User: The target is the cytochrome b561 and DOMON domain-containing protein At5g47530-like from Petrosaviidae.

Target sequence: MASQFKVVLIFTMAVSSFLSSSVAQQTCSSYTFSNNKAFNSCTELPHLGASLYYTLAPSSDTINVAFKAPQSSDGWVAWGLNPKSTKMVGSQAIVAFFHSNGSMIAYPTQLDSYAPSMAPEDLSFPVSDMAAEYVKNEMIIYATLKLPGGSTKFNHVWQEGSSVANDVPQAHSTSGGNIESLGTIDFQ

Starting minibinder: DEEFDRKMKNPRARAFLMEGLELLRTGKYTKRQVIDWLYDESRKRGLGISRRVGEKFMEWLDIHVMY

All structures and binding outcomes here are model predictions, not experimental measurements.

Binder L61, in helix 4, rests against target Y114. What does L61H do?

Model: Predicted affinity is lower, so L61 stays. The model cannot place this candidate reliably, but polar histidine may suit the tyrosine ring less well than leucine does.

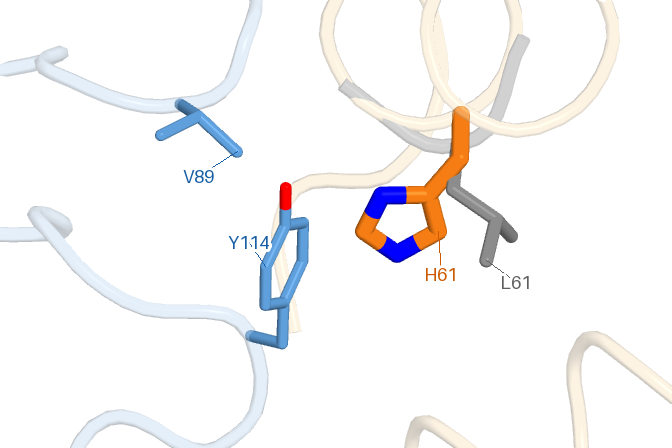
L61H near target V89 and Y114, with the old side chain gray, the new one orange and target residues blue. Dashes in these pictures mark polar contacts in a single prediction; the description keeps to bonds found in a majority of the models.

User: And M66H? This tail methionine touches target M88, L111, V157 and Q159, and its backbone hydrogen-bonds to H172.

Model: The substitution is predicted to weaken binding greatly, and no dependable pose emerges. A rigid, polar ring probably fits this largely hydrophobic patch poorly.

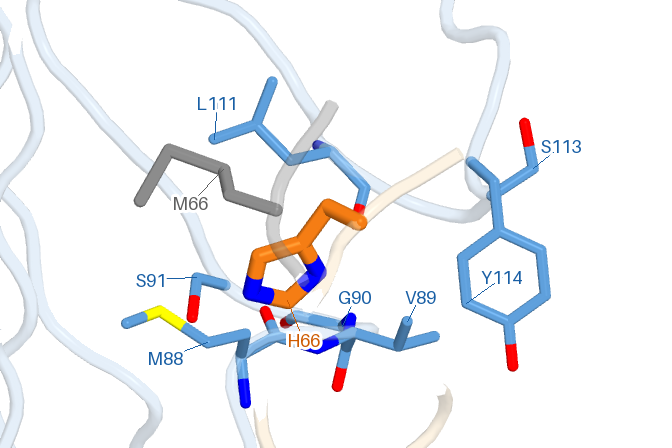
M66H overlaid on the parent's pose, near target M88, V89 and L111.

User: Binder V65 lies against target Y114 and T174. How does V65L fare?

Model: Predicted affinity is about the same, and the parent is kept. Leucine retains target T174 and gains a backbone hydrogen bond with V89, but leaves Y114. Binder D62 gains a salt bridge to target K87, while binder M66 loses its bond to target H172. These changes may cancel out.

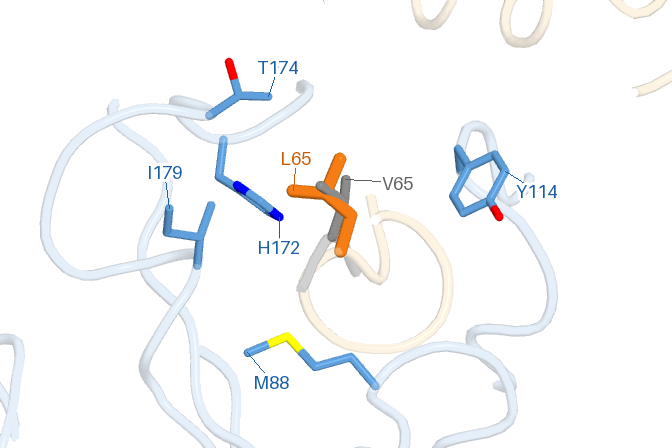
V65L among target Y114, H172 and T174.

User: Binder D62, in helix 4, pairs its backbone with target M88 and V89 and hydrogen-bonds to Y114. What about D62V?

Model: Predicted affinity decreases sharply, leaving the binder's placement uncertain. Valine branches close to the backbone and might disturb that pairing.

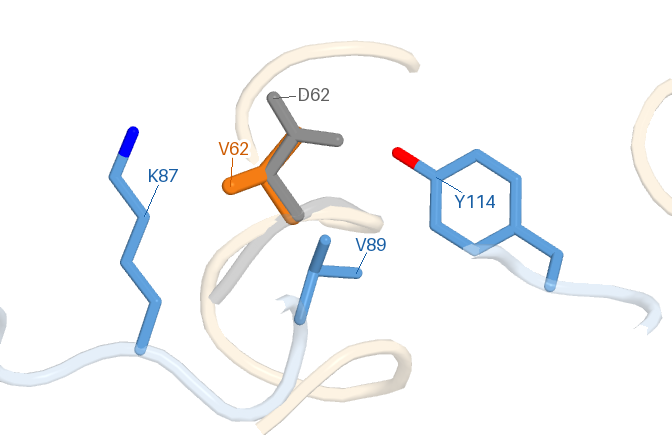
D62V overlaid on the parent's pose, near target K87, V89 and Y114.

User: The binder's terminal Y67 touches target W76, A115, P116, M118 and P169 through A171, with hydrogen bonds to P169 and H172. What happens with Y67E?

Model: This candidate is far less likely to bind, by the model, and has no reliable pose. Glutamate presumably puts a charge where a ring covered mostly nonpolar surface.

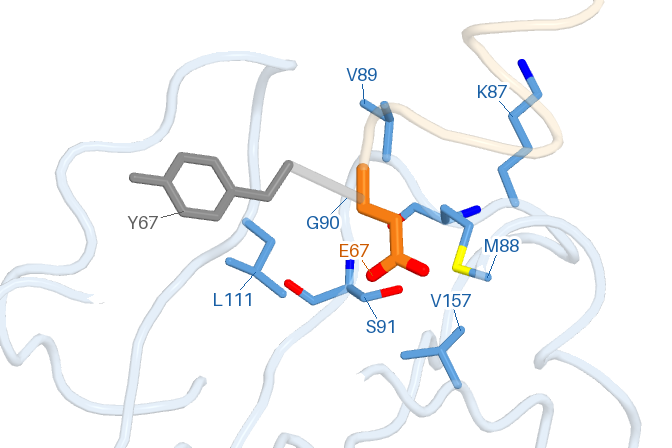
Y67E overlaid on the parent's pose, with target M88, L111 and V157.

User: And Y67P, replacing the same ring?

Model: It is predicted to be very harmful, again without a trustworthy pose. Proline likely cannot fill the ring's space, and it constrains a backbone that bonds to target H172 in the parent.

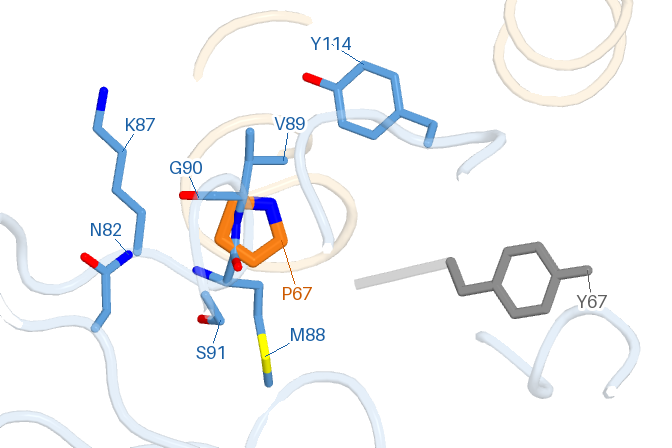
Y67P overlaid on the parent's pose, with target M88, V89 and Y114.

User: In helix 2, binder R25 leans on target Y114. What does R25M do?

Model: Predicted affinity is much lower. Methionine keeps a long chain, so arginine's charged, hydrogen-bonding tip may matter, but the complex is too uncertain to show why.

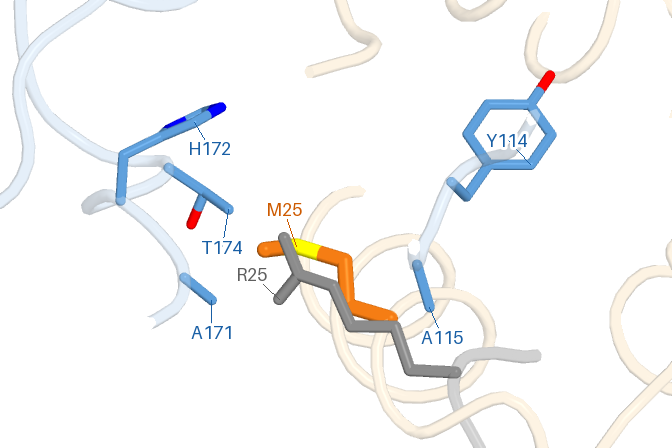
R25M near target Y114, A171 and H172.

User: Binder I63, in helix 4, shares a backbone hydrogen bond with target M88. What about I63H?

Model: Predicted affinity increases, and this candidate becomes the parent. H63 gives up that bond and rests against target K87, which also forms a salt bridge with binder D62. Binder R25 gains a hydrogen bond to target H172, while binder H64 loses one to target I179. Closer engagement of the lysine plausibly explains the gain.

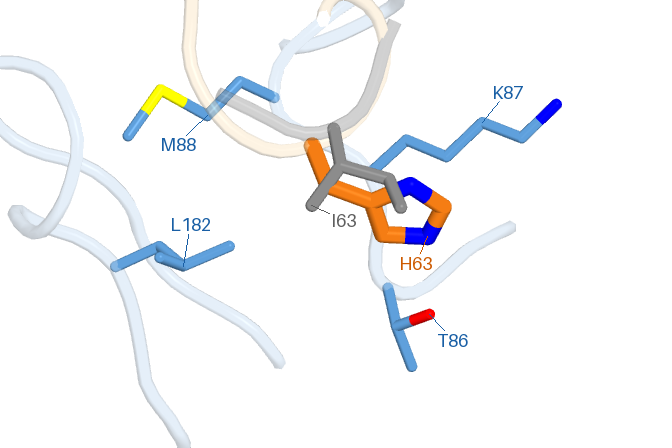
I63H beside target T86, K87 and M88.

User: Binder W60, in the same helix, contacts target I179. How does W60M compare?

Model: It is predicted to weaken binding severely, and the model settles on no clear pose. Methionine may lack the broad face needed to cover the isoleucine.

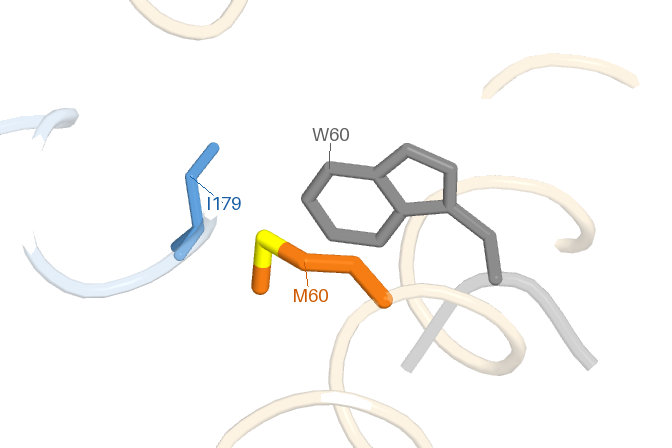
W60M beside target I179.

User: Binder Y67 still sits among target W76, P116, M118 and P169 through A171. What does Y67L give?

Model: Predicted affinity is lower. Leucine reaches the same residues but loses the hydrogen bond to target P169. Some contacts form elsewhere, while binder R25 and L61 lose their bonds to target H172 and Y114, respectively. Leucine probably fills this pocket less fully than a flat ring.

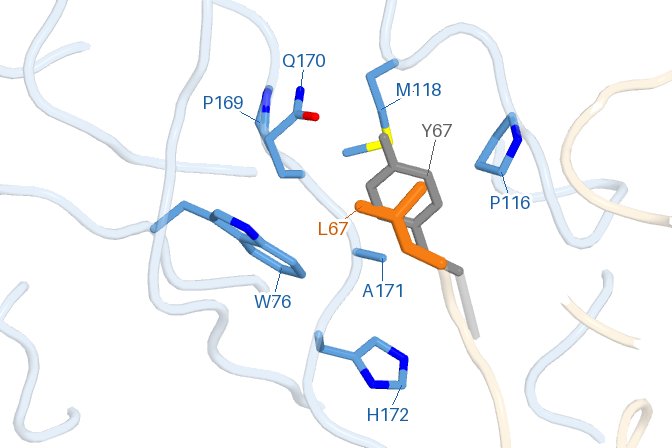
Y67L among target W76, P116, M118 and P169.

User: What about M66Y, where methionine meets target M88, L111, V157 and Q159?

Model: The model finds this candidate less likely to bind and cannot position it with confidence. Together with M66H, that suggests the site prefers a flexible, nonpolar chain to a ring bearing polar atoms.

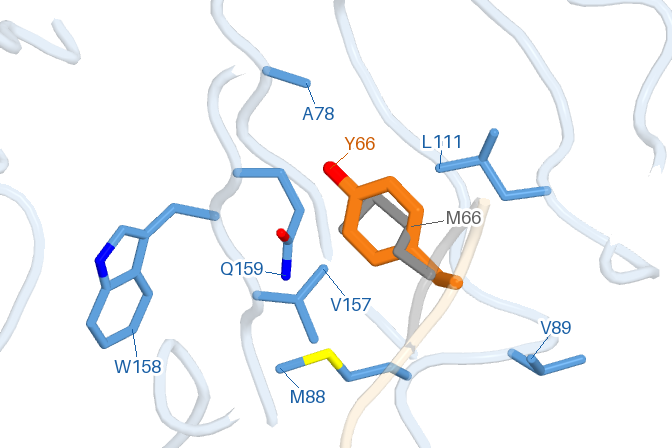
M66Y near target M88, L111, V157 and Q159.

User: Binder D62 now has a salt bridge to target K87, alongside its bonds to M88, V89 and Y114. What does D62Y do?

Model: Predicted affinity decreases steeply. There is no dependable structure, but a bulky ring could crowd the closely paired backbones.

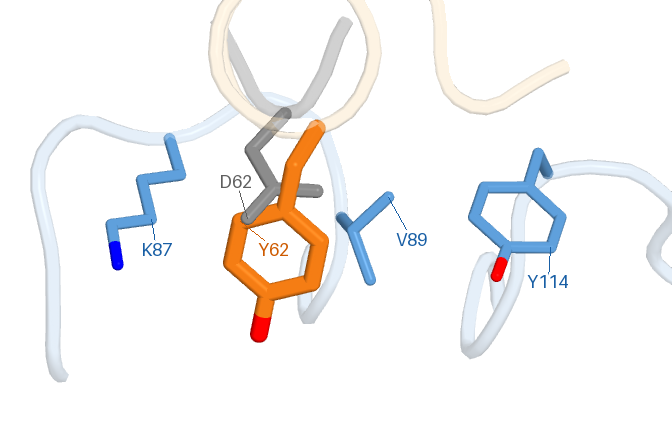
D62Y near target K87, V89 and Y114.

User: And D62S, replacing that same aspartate?

Model: It is predicted to strengthen binding greatly, making I63H+D62S the parent. Serine loses the salt bridge and the side-chain bond to target Y114, yet still touches K87 and keeps its backbone bonds to M88, V89 and Y114. Binder Y67 trades packing against target P169 for L111 and Y114, and adds a hydrogen bond to Q170. Given the valine and tyrosine results, a small, unbranched polar residue seems to let the tail seat better.

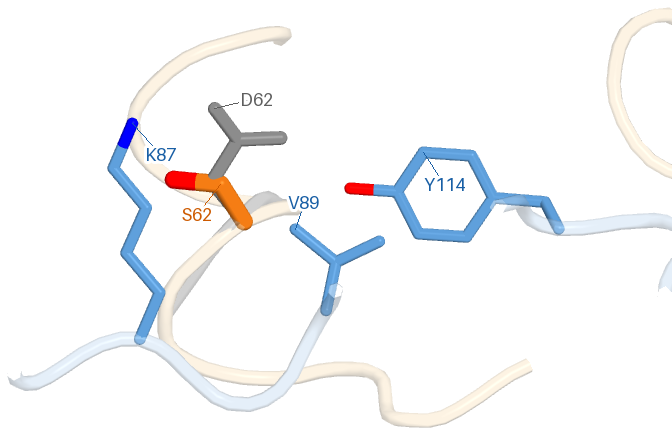
D62S beside target K87, V89 and Y114.

User: Binder L21, in helix 2, touches target Y114. What happens with L21F?

Model: The substitution is predicted to be very harmful, with no well-defined pose. Phenylalanine may be too large for a spot where several binder side chains surround the tyrosine.

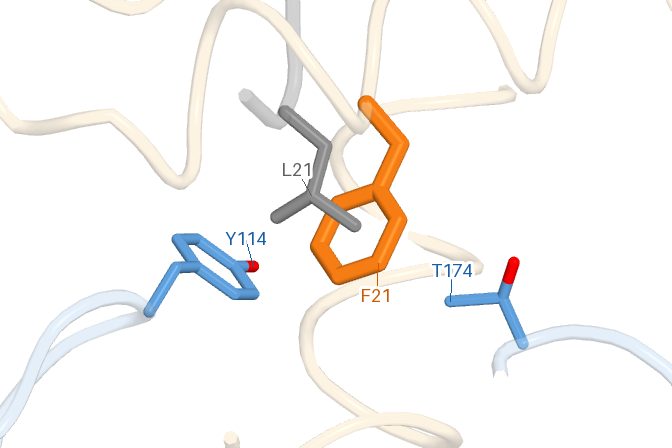
L21F near target Y114 and T174.

User: Binder H63 rests against target K87. How does H63N fare?

Model: Predicted affinity is far lower. Asparagine only grazes target K87 and its surroundings, and binder M66 loses contact with target W76 and M88, although binder H64 gains hydrogen bonds to target I179 and E180. Histidine's ring apparently supplies packing that neither asparagine nor isoleucine provides.

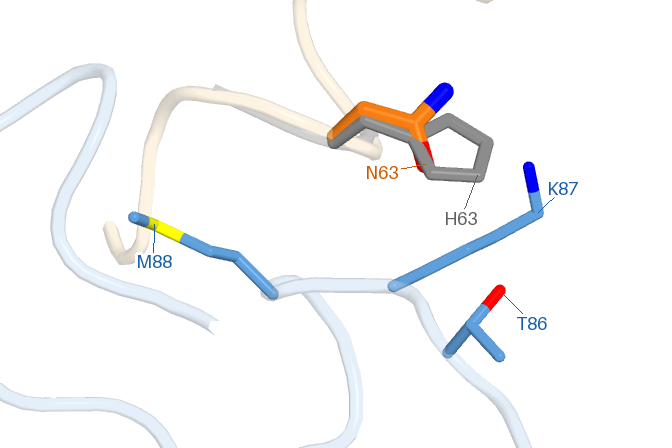
H63N near target T86, K87 and M88.

User: Binder Y67 now touches target W76, L111, Y114, P116, M118, Q170 and A171, and hydrogen-bonds to the backbones of P169 and Q170. What about Y67F?

Model: Predicted affinity is higher, and the substitution is carried forward. Phenylalanine loses the hydroxyl's bonds but keeps the ring contacts and the backbone bond to target H172, while binder M66 gains contact with target V157. Alongside the glutamate, proline and leucine results, this points to the aromatic ring as what counts. The hydroxyl may not repay the cost of leaving water.

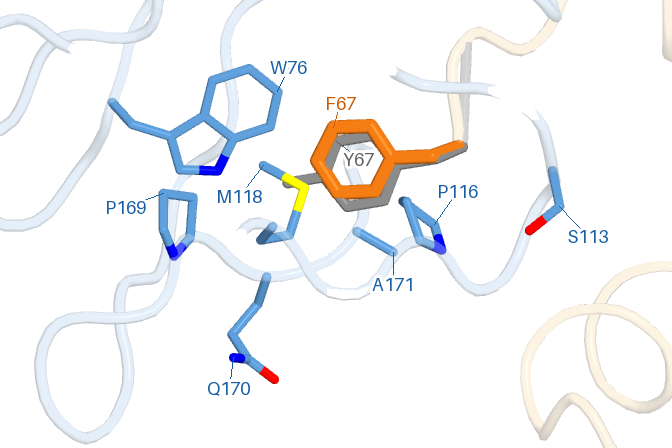
Y67F among target W76, P116, M118 and Q170.

User: Which design is best overall?

Model: D62S+I63H+Y67F, with a confidently modelled interface and far higher predicted affinity than the starting design.

Its sequence: DEEFDRKMKNPRARAFLMEGLELLRTGKYTKRQVIDWLYDESRKRGLGISRRVGEKFMEWLSHHVMF

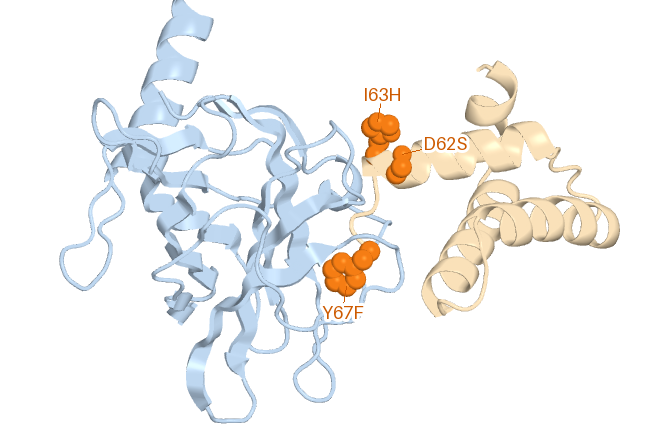
The final complex, with the target pale blue, the binder pale orange and the D62S+I63H+Y67F side chains as orange spheres.

User: What does this target want from a binder?

Model: The predictions favor an interface built on the end of helix 4 and the tail. Binder position 67 wants an aromatic ring, preferably phenylalanine, against target W76, P116 and M118. Position 66 suits flexible methionine beside target L111 and V157, and both tail residues offer backbone bonds to target H172. Small serine works best at binder 62, where the backbone pairs with target M88 and V89, and histidine at binder 63 covers target K87.

The predictions also favor keeping binder W60 against target I179, and binder L21, R25 and L61 around target Y114, while binder 65 accepts valine or leucine. In the binder, they argue against valine or tyrosine at 62, asparagine at 63, polar rings at 61 or 66, extra bulk at 21, methionine at 25, and removing the ring at 60 or 67.